# Substitutions in a nanobody against a Streptomyces helicase associated domain protein

The target was a helicase associated domain-containing protein from Streptomyces, possibly just one domain of it.

Target sequence: MGQQWMLENVLELSPAGEDERPVKRTQADKWALNMEAAAQFHQREGHLNVLRKHVELLDGGEDQAMKLGMFVDNARQRADKLAPERHEALSALGMCWA

The starting binder was a nanobody (VHH) of 121 residues, with binding loops CDR1, CDR2 and CDR3.

Starting sequence: QVQLVESGGRLVQTGGSLRLSCAASGDTPSIFRLGWFRQAPGKEREFVAAILVNIDFTYYADSVAGRFTISRDNAKNTVALQMNSLKPEDTAIYYCAAKALLSSGRFADYWGQGTQVTVSS

Computed backbone of the complex, before any changes:
């Protein structure tokens, strides 16, 4: 296996080869991708007070633009219908339910 | 910098189980997501499972959901992939991968060397 290539790609700070760029992300469900966006926002901003129109870019940038503001707002409006583990996960990210 | 070292790949029979492990070292507090990807010969590298480090949120590709479980041991800086009900279609090189917060538009910033999993009929 090309272990040295993978380590040296990181160490040389060169862009990944073109064959490393195409990764299938369409297999993850939409809730999971929005949770990733929420966690990314929270780690950057320290809170989850997201403007309604905010779009958060995940891996690959333009290919994974998540409408995080809409997601958070919809989750708040439907808080009593969320599975407990989903509600708990958003609370851990500083979700304001009011 | 982060170093990732996988272990546990081997030959197993269809229906069998296997546990992969990945040890992370270096600047691990900067890691936002830890996960597993796989690549079969002649195919694109595909997502398998990930964990968002700060909230321990796990998620999976549809093809492995219900069969694979990702877990993390913070005390040992390890992430594991428990693989049950293995199928020949699961045959691939499995890569541990880590993404730092706000990295460029790549799916991961650090990759392990890969560990071969072969599922025979």
């Amino acid at each position: 296996m090309g272990q040295q290539w993978m380590l040296e790609n990181v160490l040389e700070l060169s862009p990944a080869g073109e064959d490393e760029r195409p990764v299938k992300r369409t297999q993850a469900d939409k809730w999971a991708l929005n949770m990733e966006a929420a966690a990314q926002f929270h780690q950057r901003e320290g809170h989850l007070n997201v403007l309604r129109k905010h779009v958060e870019l995940l891996d690959g940038g333009e290919d994974q633009a998540m409408k995080l503001g809409m997601f958070v707002d919809n989750a708040r409006q439907r808080a009593d219908k969320l599975a407990p583990e989903r509600h708990e996960a958003l609370s851990a990210l500083g979700m304001c339910w009011a | 910098q982060v170093q990732l070292v996988e272990s546990g790949g081997r030959l197993v029979q269809t229906g069998g189980s296997l546990r992969l492990s990945c040890a992370a070292s270096g600047d691990t507090p900067s890691i936002f997501r830890l996960g597993w990807f796989r690549q079969a010969p002649g195919k694109e590298r595909e997502f398998v499972a990930a964990i968002l480090v700060n909230i321990d949120f796990t998620y999976y590709a549809d093809s492995v959901a219900g069969r694979f479980t990702i877990s993390r041991d913070n005390a040992k800086n390890t992430v594991a992939l428990q693989m049950n009900s293995l199928k020949p279609e699961d045959t691939a090189i499995y890569y541990c991968a880590a993404k730092a917060l706000l990295s460029s538009g790549r799916f991961a910033d650090y990759w392990g060397q890969g560990t071969q999993v072969t599922v025979s009929s």

The site covered a helical stretch of the target from Trp31 to Arg44, a helical patch around Leu93, and loops around Val23 and Asp59. Residues are numbered sequentially along each chain, not by an antibody scheme. All structures and outcomes here were computed rather than measured, so they are plausible but untested predictions.

Each round altered the working design, meaning the best one so far. Substitutions always refer to the binder.

Round 1. R33S + F107Y changed CDR1 and CDR3. Arg33 had formed salt bridges with the target's Glu36 and Asp59, while Phe107 lay against its Val23, Arg25 and Asp59. The pair was predicted to impair binding and was dropped. No reliable pose emerged. Serine cannot replace arginine's charge between two acidic residues, a plausible cause, although the tyrosine may have contributed.

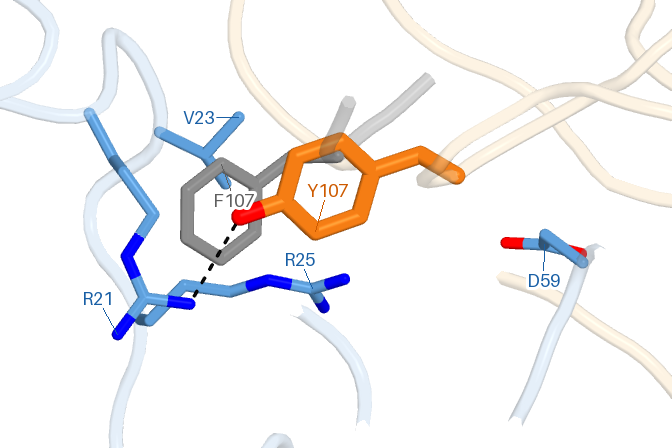
F107Y beside target Arg21, Val23, Arg25 and Asp59, with the old side chain gray, the new one orange and target residues blue. Each close-up shows one of several predicted models, with close polar atoms joined by dashes; the text goes by what most predictions agree on, which may be fewer bonds.

Round 2. A100G + S103P replaced two CDR3 residues that had no stable contact with the target. The modelled interaction got stronger, and this became the working design. Gly100 still made no contact, and Pro103 only grazed target Asp59. The binder shifted, losing contacts with target Val23, Gln27 and Arg44. Contacts did not explain the gain, but glycine's flexibility and proline's rigidity may have favored a better loop shape.

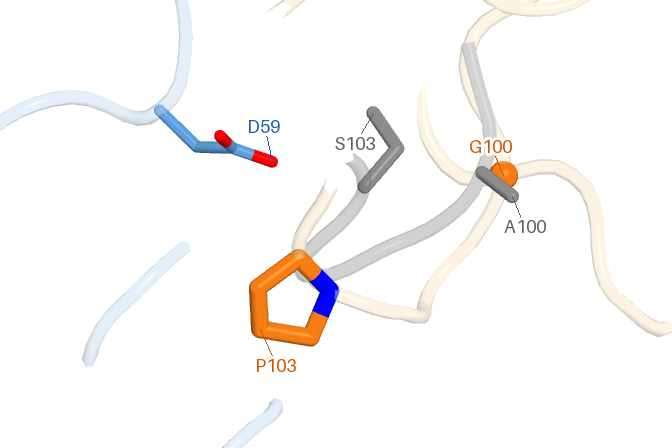
S103P + A100G near target Asp59, with the two binders superimposed.

Round 3. L52D + F107T removed a CDR2 leucine resting on target Glu36 and a phenylalanine resting on target Arg25. The variant scored far below the working design and was discarded. Its placement was uncertain. An aspartate beside Glu36 would probably be repelled, and threonine offers much less packing surface than phenylalanine.

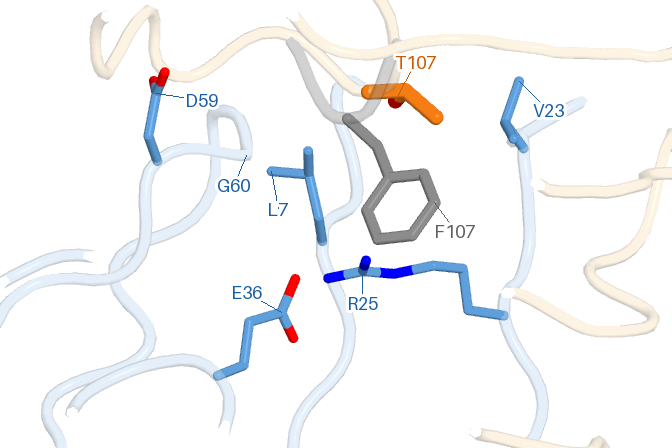
F107T overlaid on the earlier pose, with target Val23, Arg25, Glu36 and Asp59.

Round 4. N54K lengthened a CDR2 residue that by now only brushed target His42 and Leu93. This single substitution was predicted to improve binding and was kept. The pose shifted, and Lys54 packed against His42. Lysine's longer hydrocarbon stem probably reached a surface that asparagine could barely cover.

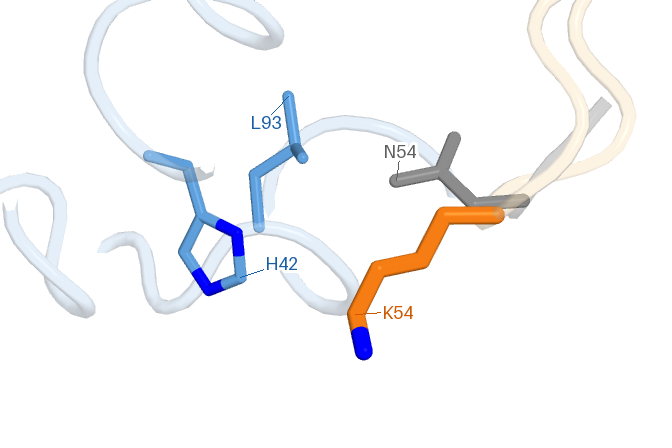
N54K with target His42 and Leu93.

Round 5. L34M + F57Y altered Leu34, a CDR1 residue without lasting target contact, and Phe57, which covered target Trp31, Ala32 and Met35 from CDR2. The modelled interaction got weaker, so neither was retained. Tyr57 kept Ala32 and Met35 but left Trp31, and Met34 stayed off the target. As the binder moved, its salt bridge to target Asp59 passed from Lys99 to Arg33, and CDR3's backbone bonds there were rearranged. No single cause stood out.

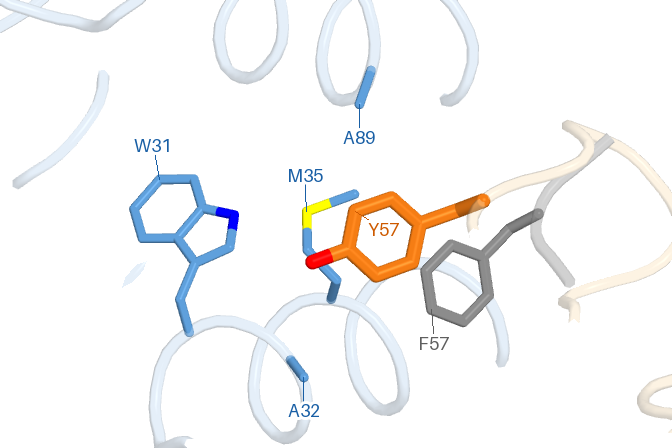
F57Y with target Trp31, Ala32, Met35 and Ala89.

Round 6. P103K put lysine in place of the CDR3 proline that lightly touched target Asp59. It was predicted to impair binding severely, and proline stayed. The model could not place the variant confidently. A positive charge near an aspartate looks attractive, but the result suggested that loop shape or limited room mattered more here.

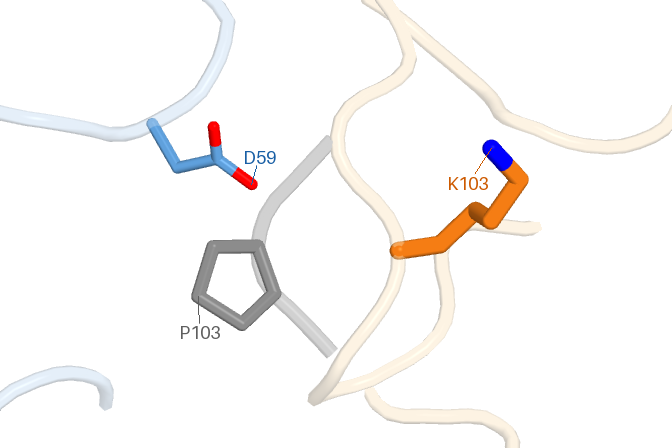
P103K overlaid on the earlier pose, near target Asp59.

Round 7. G105P + F107E changed a glycine whose backbone hydrogen-bonded to target Asp59 and a phenylalanine then just skimming target Glu36 and Gly60. The pair scored far below the working design and was rejected. No dependable pose was found. Proline has no backbone NH to donate, and glutamate brought negative charge toward an acidic patch, so either could have been responsible.

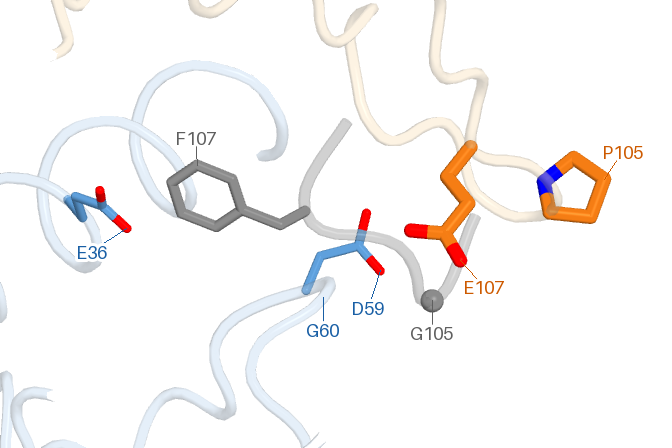
G105P + F107E overlaid on the earlier pose, with target Glu36, Asp59 and Gly60.

Round 8. K54G + F57L + K99R + G105R altered residues at several sites. Lys54 had packed against target His42 and Phe57 against the Trp31–Met35 patch, while Lys99's charge and Gly105's backbone engaged target Asp59. The modelled interaction became much weaker, and the set was abandoned. The complex had no trustworthy pose. Smaller CDR2 side chains probably gave up packing, and the arginines may have crowded CDR3.

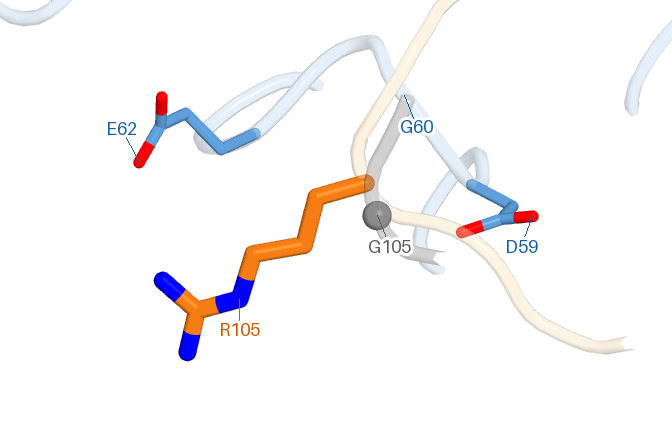
G105R overlaid on the earlier pose, with target Asp59, Gly60 and Glu62.

Round 9. F57Y + T58P changed the ring over target Trp31, Ala32 and Met35, along with a neighboring threonine that made no stable contact. The variant scored about level with the working design, which stayed in place. In a shifted pose, Tyr57 held only Met35, Pro58 stayed off the target, and binder Leu52 gained packing on Met35. The losses and gains may have cancelled.

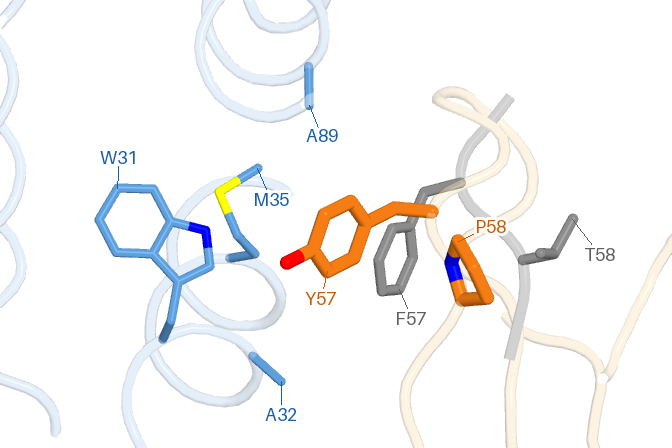
F57Y + T58P with target Trp31, Ala32, Met35 and Ala89.

Round 10. Y59I + S104R replaced a CDR2 tyrosine that packed on target Ala32 and Glu36 and hydrogen-bonded to the latter, plus a serine whose backbone bonded to target Asp59. Binding was predicted to be greatly impaired, and both were dropped. The pose was unresolved. Isoleucine lacks tyrosine's reach and hydroxyl, and a bulky arginine may have disturbed the loop.

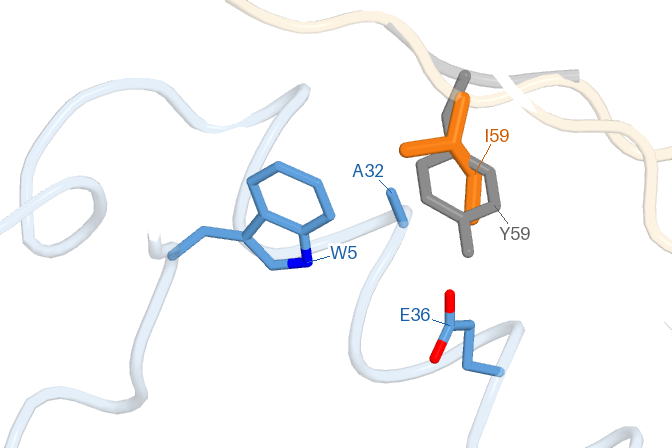
Y59I overlaid on the earlier pose, with target Trp5, Ala32 and Glu36.

Round 11. F57N + G105Y exchanged the ring on the target's Trp31–Met35 patch and the glycine bonded to its Asp59. This variant scored far below the working design and went no further. Its position could not be established. Small, polar asparagine probably suited the nonpolar patch poorly, and tyrosine may not have fitted where glycine had.

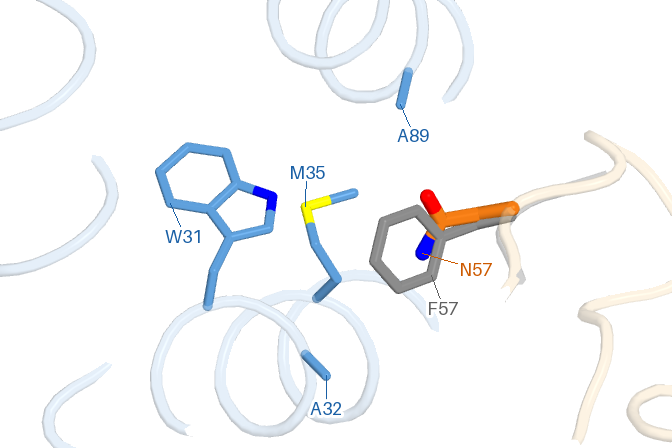
F57N overlaid on the earlier pose, with target Trp31, Ala32, Met35 and Ala89.

Round 12. L34M + D109N changed residues in CDR1 and CDR3, neither in steady contact with the target. The modelled interaction grew stronger, and both were carried forward. Met34 remained out of contact, while Asn109 brushed target Met6 and Asp59. The binder moved: Ser30 gained a backbone hydrogen bond to target Gln43, Arg33 packed on Glu36 and Leu52 on Met35, while Ser104 and Gly105 released Asp59. Removing a negative charge near Asp59 may have helped, but neither substitution was tested alone.

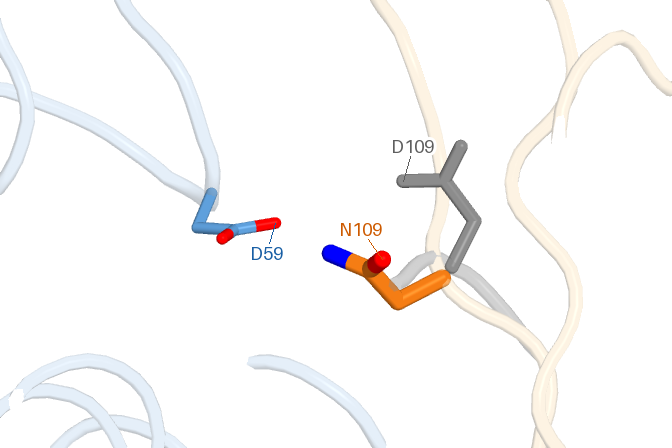
D109N near target Asp59, with the two binders superimposed.

Round 13. S30N + F57M altered the serine whose backbone bonded to target Gln43 and the phenylalanine on target Trp31, Ala32 and Met35. The pair was predicted to impair binding and was set aside. Asn30 only grazed Gln43, and Met57 kept Ala32 and Met35 without Trp31. The lost hydrogen bond or the missing flat ring could account for the decline.

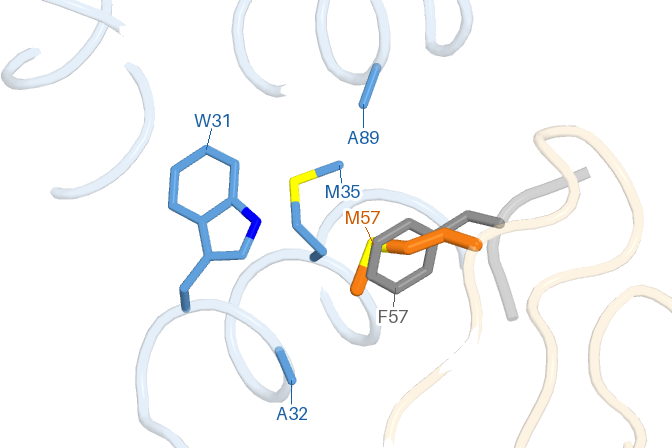
F57M with target Trp31, Ala32, Met35 and Ala89.

Round 14. P29D + F57W + Y59W + L101H spanned all three loops. Pro29 had skimmed target Gln43, Phe57 and Tyr59 had covered the target helix from Trp31 to Glu36, and Leu101 had rested on its Gln43 and Arg44. The modelled interaction got far weaker, leaving the working design unchanged. The binder took a different pose, with Asp29 out of contact and Trp57 on target Glu88 and Ala89. Trp59 still packed on the helix but hydrogen-bonded to Ala32's backbone instead of Glu36, and His101 added a bond to Gln43. Two tryptophans may have been too bulky for the earlier fit.

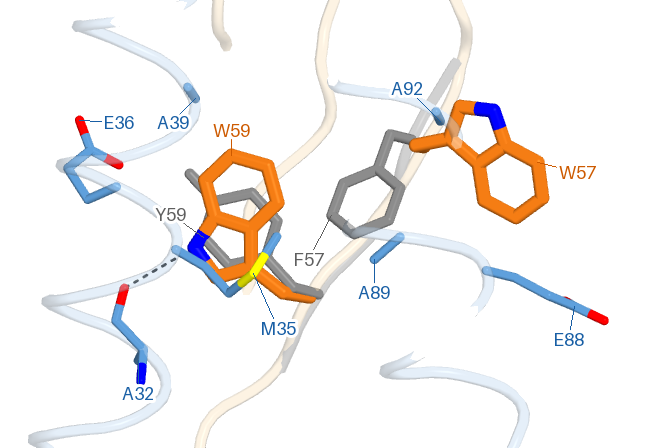
F57W + Y59W with the binders superimposed, showing target Ala32, Met35, Glu36, Glu88 and Ala89.

Round 15. F57Y + F107Y added hydroxyls to Phe57, on the target's Trp31–Met35 patch, and Phe107, now packed against target Gln40, Gln43 and Arg44. The variant scored below the working design and was not kept. The pose shifted, bringing binder Ile55 onto target Ala89, and Tyr57 again lost Trp31. Tyr107 hydrogen-bonded to Arg44 but packed only on Gln40, perhaps a poor trade for broader packing.

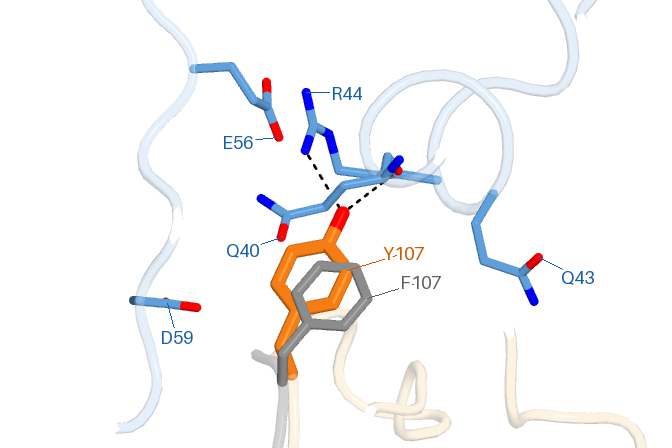
F107Y with target Gln40, Gln43, Arg44, Glu56 and Asp59.

Round 16. P29S + F57Y + T58P + Y110F changed Pro29, which grazed target Gln43, Phe57 on the Trp31–Met35 patch, and Thr58 and Tyr110, which lacked stable contacts. The set was predicted to improve binding and became the working design. Ser29 still grazed Gln43, Tyr57 covered Ala32 and Met35, Pro58 made no contact, and Phe110 packed on target Glu18. Binder Lys54 regained His42 and Asp62 regained a backbone bond to Gln27, though Arg33 lost its packing on Glu36. Since F57Y + T58P had been about neutral earlier, positions 29 and 110 were plausible, unproven sources of the gain.

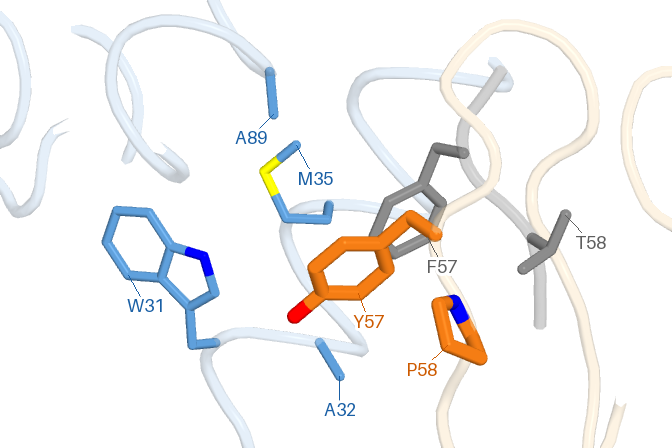
F57Y + T58P with target Trp31, Ala32, Met35 and Ala89.

The best design overall carried P29S + L34M + N54K + F57Y + T58P + A100G + S103P + D109N + Y110F. It scored far above the start, with a confidently predicted interface.

Final sequence: QVQLVESGGRLVQTGGSLRLSCAASGDTSSIFRMGWFRQAPGKEREFVAAILVKIDYPYYADSVAGRFTISRDNAKNTVALQMNSLKPEDTAIYYCAAKGLLPSGRFANFWGQGTQVTVSS

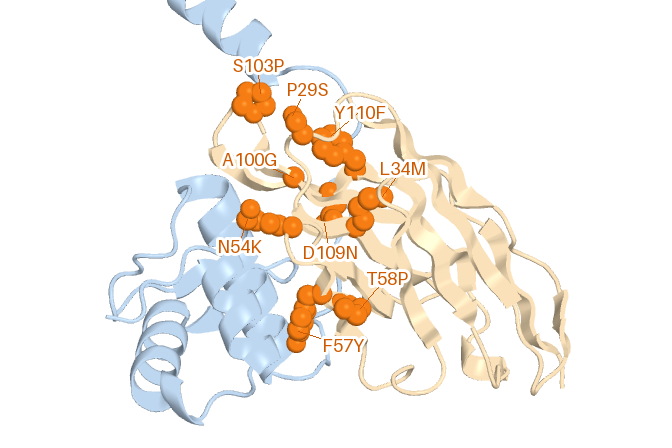
The final complex, with the target pale blue, the binder pale orange and side chains that differ from the start as orange spheres.

Against the target's acidic Glu36 and Asp59, the predictions favored positive charges and hydrogen-bond donors. Binder Arg33 bridged both, Lys99 and Asn109 engaged Asp59, and Tyr59 bonded to Glu36. Along the target helix they favored broad packing: phenylalanine or tyrosine at binder position 57 over Ala32 and Met35, Leu52 beside it, a long Lys54 at His42, and Phe32, Leu101 and Phe107 across Ala39 to Arg44. The binder's framework, including Arg45, Glu46 and Trp111, held the target loop from Asp19 to Lys24.

The predictions disfavored variants with acidic residues at binder positions 52 or 107, a non-aromatic residue at 57, or tryptophans at both 57 and 59, although these were tested only in combinations. They favored keeping Pro103, Ser104 and Gly105 compact, since every variant with a large side chain there lost a reliable pose, even when its charge complemented Asp59.